Biochemist: Our target, a GntR family transcriptional regulator from Rhodobacterales, presents leucine, methionine and phenylalanine side chains among arginines and glutamates. How does a helical minibinder cover the greasy groups while accommodating the charges?

The target is: MTAASVITRLSAAKDLRPALPCPISDEGPTPIYRTFTGLIEAVDAAIGMERDLSHSMSWDPATSGFFEAAENQWQDCLRLASDIFSAPTASAEDQPLQRMAMLLHFLIEATSADETLRFQQLMHEHRDLFSTEVPDVRQALNRAARQVHTVVEMATAAQDFAPV

The starting binder is: GAKEELEALKAELEQMQADFEKDPQGFTLLGAAQHLAKIAKAKREHPGWAKPFADFFFEALDTHLSLLEEKDAINEAEGKKALGIPN

Folding the sequences together gives this model.
Amino acid sequence: MTAASVITRLSAAKDLRPALPCPISDEGPTPIYRTFTGLIEAVDAAIGMERDLSHSMSWDPATSGFFEAAENQWQDCLRLASDIFSAPTASAEDQPLQRMAMLLHFLIEATSADETLRFQQLMHEHRDLFSTEVPDVRQALNRAARQVHTVVEMATAAQDFAPV
Amino acid sequence: GAKEELEALKAELEQMQADFEKDPQGFTLLGAAQHLAKIAKAKREHPGWAKPFADFFFEALDTHLSLLEEKDAINEAEGKKALGIPN
């Protein structure tokens, strides 16, 4: 009798767990995160276009479409970045995304390799503000940080060595 | 025309700088977003003229990020104290 009563009470306690919520998109990525992944893709595309131009034999004025396409891609990056740091946050994890988007915007608009280095150093000096423990956001921020490095390398190479 | 647009942009950037100098704590990333776009436009179109404003915004941004880090450190210490966690 006593042992049977204990078993019954333990079984009832198991049923007190809250029902597991269905995984739903309501707890998914924010609008800022989704736009940020679009920004990352746009920056990769712009970097790819710049690399193609540096290896191209298309210095002919009649092929100005390649330069215009690259410039249009950079303008898309600037627009996406501006959308991100101008938007209201939906979660705390949107803040480092906004900070990185603003950094990318300044980096793209930099007028010298020294300015690009200044913004990379700023990111390094304030690293915790561009970081997160949330895995998907951390991965996006890490990818953007590698893009910052790539843009700095490209700007430095373009300015430091022009001799043949 | 183009001269009036340039003078309006200059006046706006000068006002933004004066506002920050009067109230550095009022600088926010959201509030800076509109200024950032105008500074970037000025750097493209008038780089020599725009440089002091760009340098100012770099310094303001650096200062703001440093203040955020200081606030985060204070908040973390206060949270640990409230939970009884040693520093």
């Amino acid at each position: 009798m006593t042992a049977a009563s204990v078993i019954t009470r333990l079984s009832a306690a198991k049923d007190l767990r809250p029902a597991l919520p269905c995984p739903i998109s309501d707890e998914g990525p924010t609008p800022i995160y989704r736009t940020f992944t679009g920004l990352i893709e746009a920056v990769d595309a712009a970097i790819g276009m710049e690399r193609d131009l540096s290896h191209s034999m298309s210095w002919d004025p009649a092929t100005s479409g390649f330069f215009e396409a690259a410039e249009n891609q950079w303008q898309d990056c600037l627009r996406l970045a501006s959308d991100i740091f101008s938007a209201p946050t939906a979660s705390a994890e949107d803040q480092p995304l906004q900070r990185m988007a603003m950094l990318l915007h300044f980096l793209i608009e930099a007028t010298s390799a020294d300015e690009t280095l200044r913004f990379q150093q700023l990111m390094h000096e304030h690293r915790d503000l561009f970081s997160t423990e949330v895995p998907d956001v951390r991965q996006a921020l890490n990818r953007a940080a590698r893009q910052v490095h790539t843009v700095v390398e490209m700007a430095t190479a373009a300015q430091d060595f022009a001799p043949v | 025309g183009a001269k009036e647009e340039l003078e309006a942009l200059k006046a706006e950037l000068e006002q933004m700088q004066a506002d920050f100098e009067k109230d550095p704590q009022g600088f926010t990333l959201l509030g800076a977003a509109q200024h950032l776009a105008k500074i970037a436009k000025a750097k493209r179109e008038h780089p020599g003229w725009a440089k002091p404003f760009a340098d100012f915004f770099f310094e303001a941004l650096d200062t703001h990020l440093s203040l955020l880090e200081e606030k985060d450190a204070i908040n973390e210490a206060e949270g640990k104290k409230a939970l009884g966690i040693p520093n």

Structural biologist: We can follow changes in the binder against the target residues they touch. All structures and outcomes here are computed estimates of interface quality, unsupported by experiment.

Biochemist: The first step is Phe58→Leu + Leu61→Arg. In binder helix 3, Phe58 rests on the target's Arg118, Phe119 and Leu122, and Leu61 on Met102 and Leu122.

Structural biologist: It scores far below the start, with no reliable placement. Burying arginine's charge among nonpolar groups is a plausible cause, though neither change is isolated.

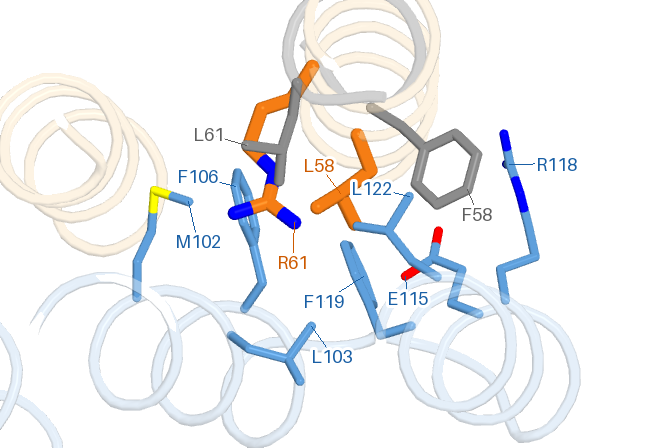
Leu61→Arg + Phe58→Leu laid onto the earlier pose near target Met102, Arg118 and Leu122, with old side chains gray, new ones orange and target residues blue. Each close-up shows one of several predicted models, with close polar atoms joined by dashes; the description keeps to bonds found in a majority of the models.

Biochemist: What about Leu30→Thr + Leu65→Phe? Leu30 grazes target Phe85 and Ser86; Leu65 meets Leu122, His126, Leu129 and Phe130.

Structural biologist: The pair is computed to be favorable and becomes the current lead. Thr30 stays peripheral, while Phe65 keeps leucine's partners and adds target Arg99. The larger ring may fill this patch better.

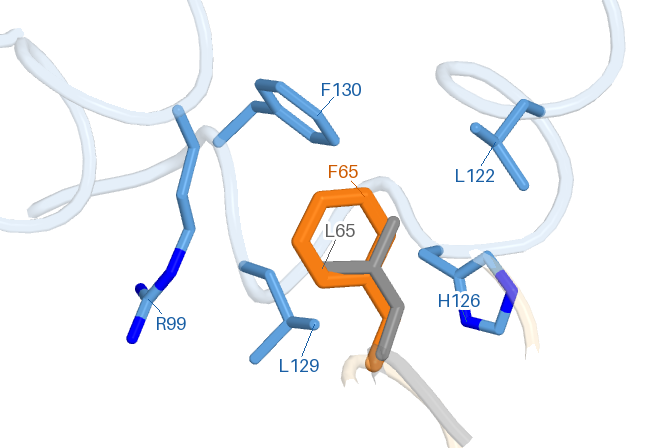
Leu65→Phe among target Arg99, Leu122, His126, Leu129 and Phe130.

Biochemist: Next is Lys43→Met + Phe65→His, changing that ring and a lysine paired with target Glu115.

Structural biologist: This is expected to hurt badly, and no dependable pose emerges. Losing the salt bridge and making the ring polar could both contribute.

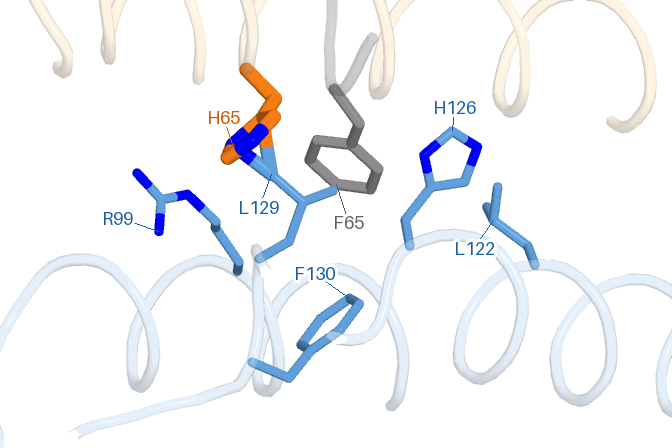
Phe65→His near target His126, Leu129 and Phe130.

Biochemist: And Phe57→Ser + Asp62→Met? Phe57 touches target Phe106. Asp62 lies against Leu122 and hydrogen-bonds to His126, close to the negative Glu125.

Structural biologist: It scores far above the current lead and replaces it. Ser57 still touches Phe106, Met62 keeps Leu122, and binder Leu61 gains target Leu103 and Phe119. Less bulk may let the helix settle, or removing charge repulsion may help.

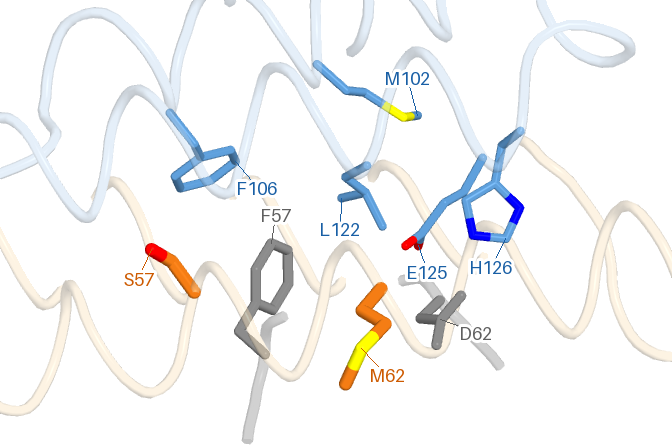
Asp62→Met + Phe57→Ser beside target Phe106, Leu122, Glu125 and His126.

Biochemist: Then Ala33→Phe + Leu61→Lys? Ala33, in helix 2, faces target Phe85; Leu61 now sits against Leu103, Phe119 and Leu122.

Structural biologist: They are predicted to destabilize the complex greatly, leaving its arrangement uncertain. A buried charge is again suspect, as is crowding by the new ring.

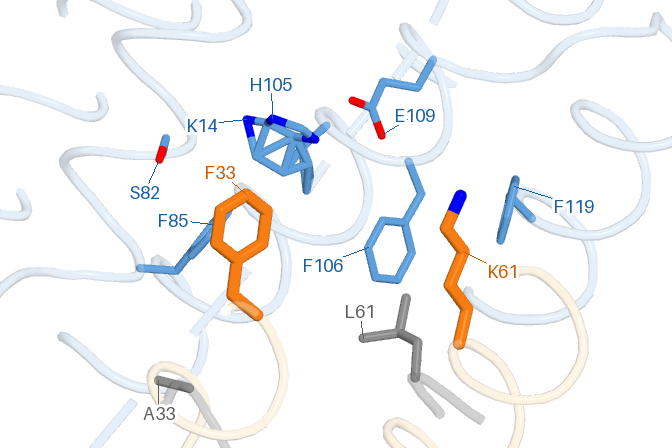
Leu61→Lys + Ala33→Phe with target Phe85, Phe106 and Phe119.

Biochemist: Consider Lys43→Ala + Phe58→Leu + Glu69→Leu. Lys43 now skims target Glu109, Phe58 retains its original partners, and Glu69 touches Leu129 and hydrogen-bonds to His126.

Structural biologist: The result scores far below the current lead, in a different pose. Ala43 has no lasting contact, Leu58 moves to target Glu115, and Leu69 meets His126, Leu129 and Phe130. The lost hydrogen bond may have helped position the helix.

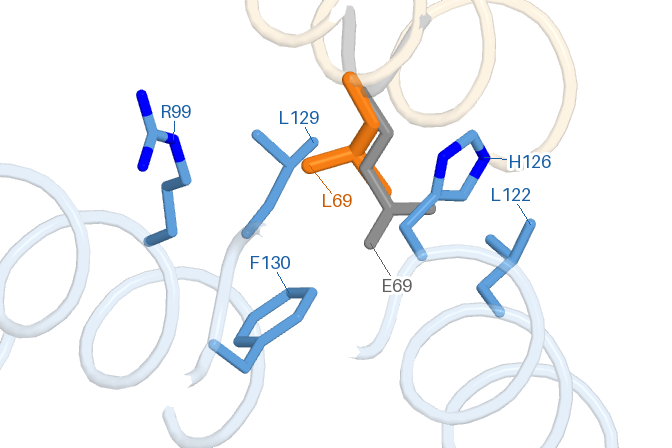
Glu69→Leu near target His126, Leu129 and Phe130, with the old binder laid onto the new pose.

Biochemist: How about Leu36→Lys + Phe58→Asn? That replaces the same ring and a leucine against target Met102 and Phe106.

Structural biologist: It is computed to be strongly unfavorable, without a trustworthy pose. Lysine probably suits those greasy neighbors poorly.

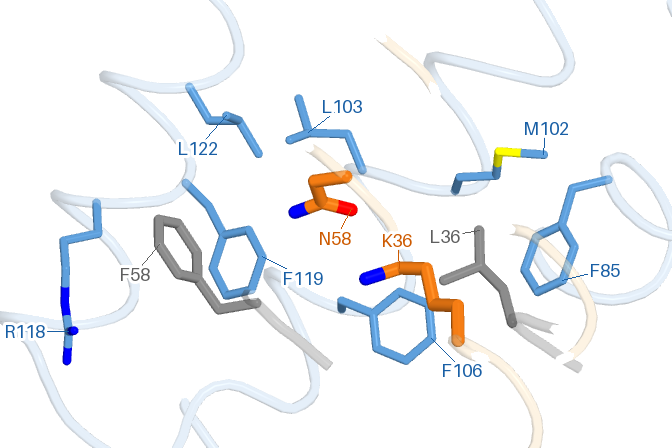
Leu36→Lys + Phe58→Asn laid onto the earlier pose near target Met102, Phe106 and Arg118.

Biochemist: And Lys43→Glu + Asp55→Asn + Phe58→Tyr? Alongside the familiar lysine and ring, this changes an aspartate near the like-charged target Glu115.

Structural biologist: Together they are expected to hurt greatly. The pose shifts: Asn55 hydrogen-bonds to target Arg118, but Tyr58 lacks the Phe119 contact and Glu43 approaches Glu115, perhaps exchanging one repulsion for another.

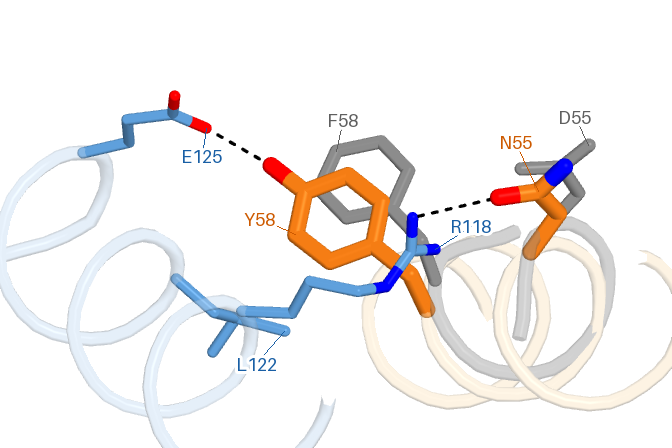
Phe58→Tyr + Asp55→Asn near target Arg118 and Leu122, with the old binder laid onto the new pose.

Biochemist: Next comes Ala40→Gln + Ser66→Asp + Glu69→Leu. Ala40 touches target Phe106, while Ser66 brushes His126, Glu69's hydrogen-bond partner.

Structural biologist: This scores far below the current lead. Gln40 hydrogen-bonds to target His105 and Glu109, and Asp66 to His126. Those gains may not repay the loss of Glu69's bond and of binder Phe58's contact with target Leu122.

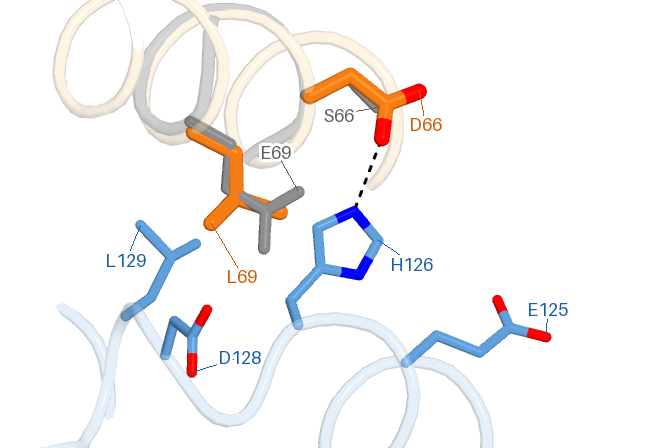
Glu69→Leu + Ser66→Asp beside target His126 and Leu129.

Biochemist: What of Leu29→Ile + Phe65→His? Leu29 lies along target Gln95, Gln98 and Met102; Phe65 covers Leu122, His126, Leu129 and Phe130.

Structural biologist: The pair is predicted to destabilize the complex severely, with no credible placement. Both steps containing His65 fare this way, suggesting that the patch prefers a nonpolar partner.

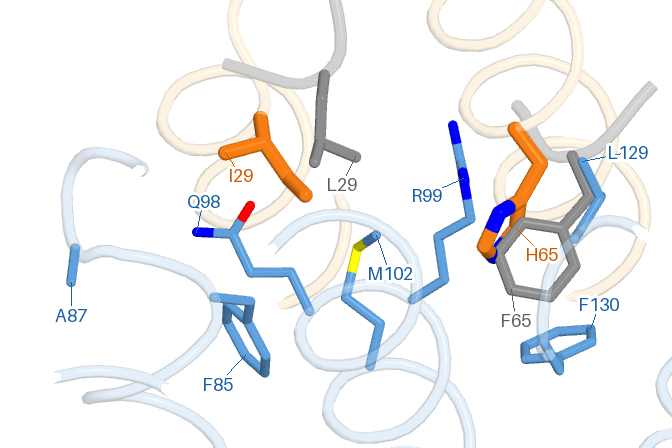
Phe65→His + Leu29→Ile with target Gln98, Met102, Leu129 and Phe130.

Biochemist: Then Thr30→Leu + Met62→Asp + His64→Phe? Only Met62 has a steady target partner, Leu122.

Structural biologist: The trio is expected to help and becomes the current lead. Leu30 touches target Ser86, and Asp62 regains its His126 hydrogen bond despite nearby Glu125. Phe64 makes no steady contact, so its role is unclear. Restoring aspartate hints that Ser57 mattered in the earlier gain.

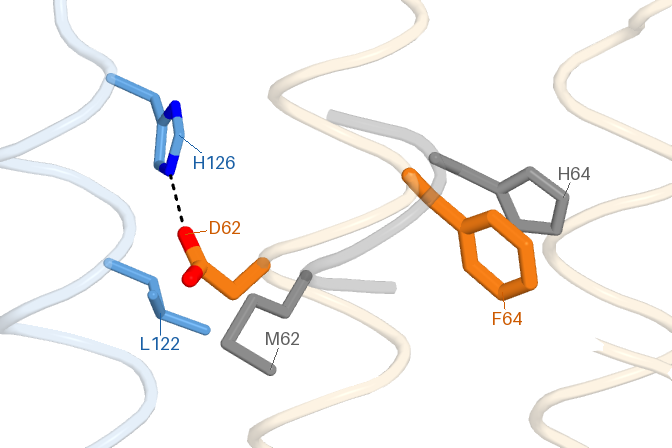
Met62→Asp + His64→Phe with target Leu122 and His126.

Biochemist: How does Ser66→Asn + Asp72→Met fare? Ser66 grazes target His126; Asp72 forms a salt bridge with Arg99.

Structural biologist: It is computed to be very unfavorable. Asn66 remains marginal, and Met72 only brushes target Arg99, Asp128 and Leu129. The missing salt bridge is the likelier cause.

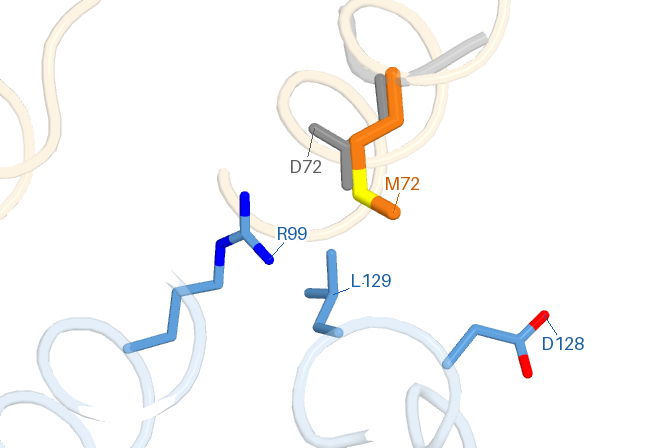
Asp72→Met near target Arg99, Asp128 and Leu129, with the old binder laid onto the new pose.

Biochemist: And Ala54→Pro + Asp62→Tyr? Ala54 rests on target Glu115, and Asp62 contacts Leu122 and His126.

Structural biologist: These are expected to hurt severely, and the binder finds no convincing position. Proline may disrupt helix 3, and tyrosine may be too bulky.

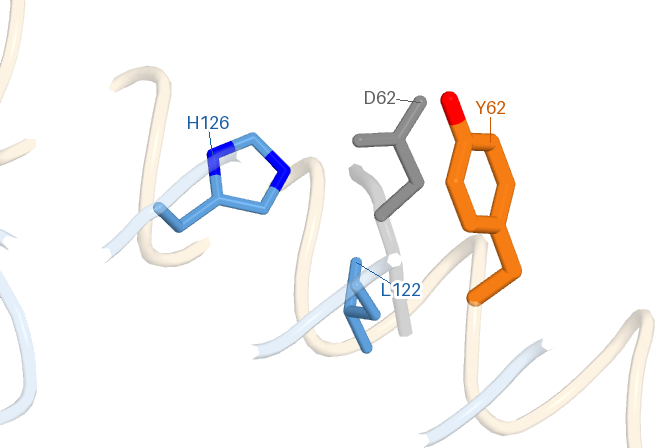
Asp62→Tyr beside target Leu122 and His126.

Biochemist: Take Ala33→Ile + Lys43→Ser. Ala33 meets target Phe85 and Met102; Lys43 now hydrogen-bonds to Thr111 and pairs with Glu115.

Structural biologist: That scores below the current lead. Ile33 keeps both partners, but Ser43 holds neither of lysine's, which suggests a need for reach and positive charge.

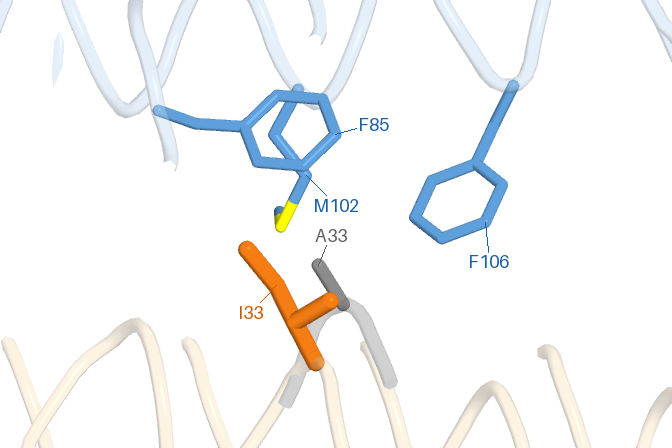
Ala33→Ile near target Phe85, Met102 and Phe106.

Biochemist: What about Glu5→Ile + Phe58→Asn? Glu5, in helix 1, has no steady partner; Phe58 lies against target Arg118 and Leu122.

Structural biologist: The prediction is essentially unchanged, so the current lead stays. Ile5 remains unengaged and Asn58 keeps only Arg118. Apparently this ring is dispensable here.

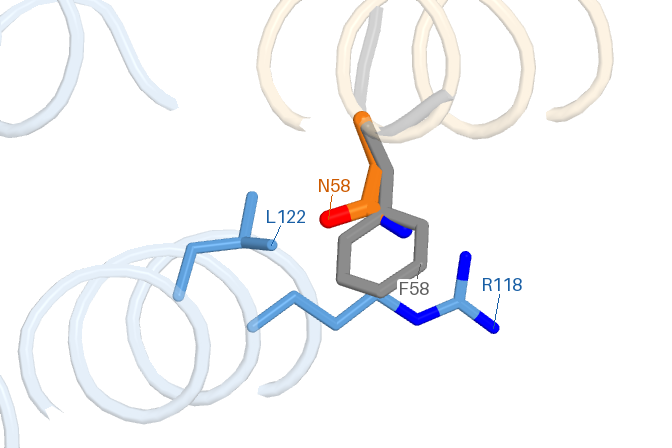
Phe58→Asn beside target Arg118 and Leu122.

Biochemist: And Leu29→Ala + Phe58→Tyr, changing that ring and a leucine against target Gln98, Arg99 and Met102?

Structural biologist: This is computed to be unfavorable. Tyr58 keeps both partners, whereas Ala29 merely skims target Phe85 and Gln98. Lost leucine packing may be responsible, though the added hydroxyl could contribute.

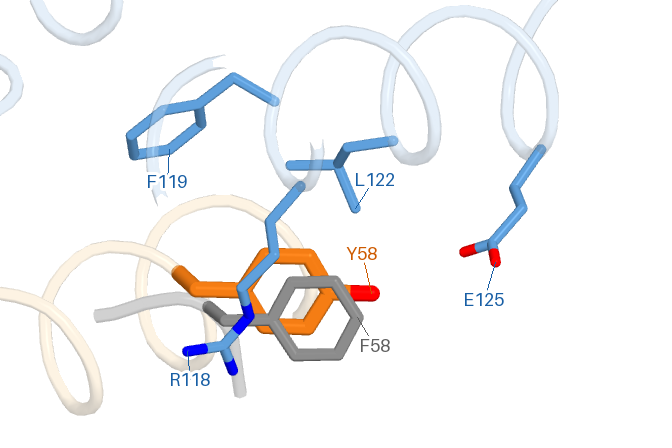
Phe58→Tyr near target Arg118, Phe119 and Leu122.

Biochemist: Next, Ala33→Leu + Arg44→Met + Lys51→Val. Ala33 touches target Phe85 and Met102, Arg44 grazes Glu109, and Lys51 sits near the positive Arg118.

Structural biologist: They are predicted to destabilize the complex greatly. Leu33 keeps alanine's partners, Met44 and Val51 lack steady contacts, and binder Lys43 loses its hydrogen bond to target Thr111. Leucine's bulk might displace helix 2, but the contacts don't settle it.

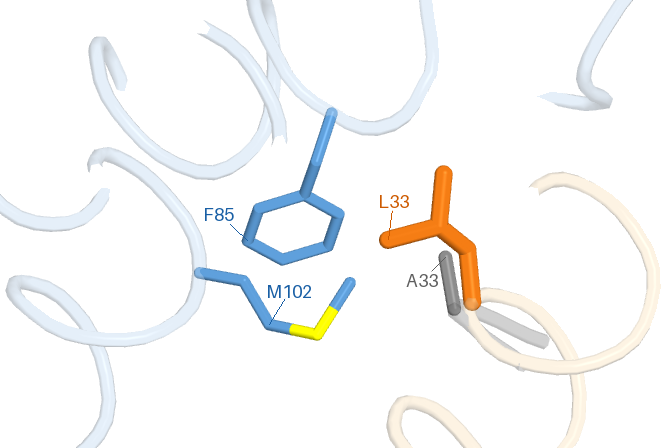
Ala33→Leu near target Phe85 and Met102, with the old binder laid onto the new pose.

Biochemist: And Ala33→Val + Phe65→Leu? That changes the same alanine and the ring spanning target Met102, Leu103, Leu122, His126, Leu129 and Phe130.

Structural biologist: It scores about level with the current lead, which is retained. Val33 adds target Phe106, while Leu65 keeps only His126 and Leu129. One may offset the other.

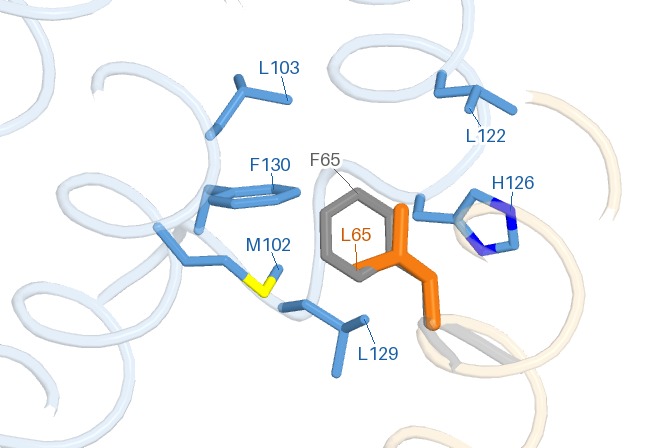
Phe65→Leu among target Met102, Leu122, His126 and Leu129.

Biochemist: Which design is best overall?

Structural biologist: The one from the eleventh step, which scores far above the start. Its net changes are Phe57→Ser + His64→Phe + Leu65→Phe.

Its sequence is: GAKEELEALKAELEQMQADFEKDPQGFTLLGAAQHLAKIAKAKREHPGWAKPFADFSFEALDTFFSLLEEKDAINEAEGKKALGIPN

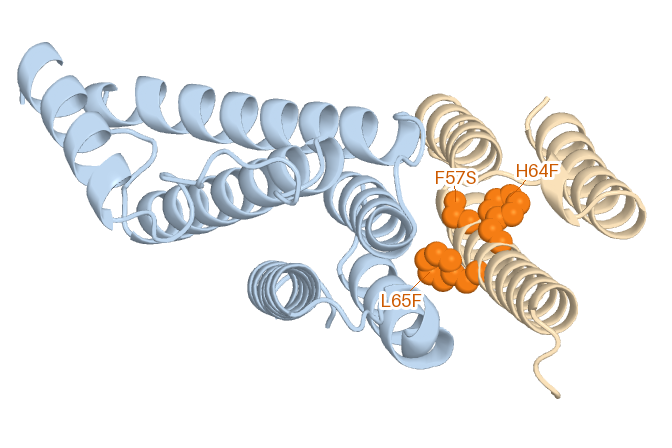
The final complex, with the target pale blue, the binder pale orange and side chains that differ from the start as orange spheres.

Biochemist: So what does this target want from a binder?

Structural biologist: The predictions favor a nonpolar center: binder Leu29, Leu36, Leu61 and Phe65 covering target Met102, Phe106, Phe119, Leu122 and Leu129, with small residues at binder positions 33 and 57. Position 58 can tolerate asparagine. Around that center they favor polar matches: binder Lys43 with target Thr111 and Glu115, Asp55 with Arg118, Asp72 with Arg99, and Asp62 and Glu69 with His126.

They disfavor designs with positive charge at binder position 36 or 61, histidine at 65, bulk at 33, proline in helix 3, or lost salt bridges at the rim. Since the changes come in groups, each individual preference remains an inference.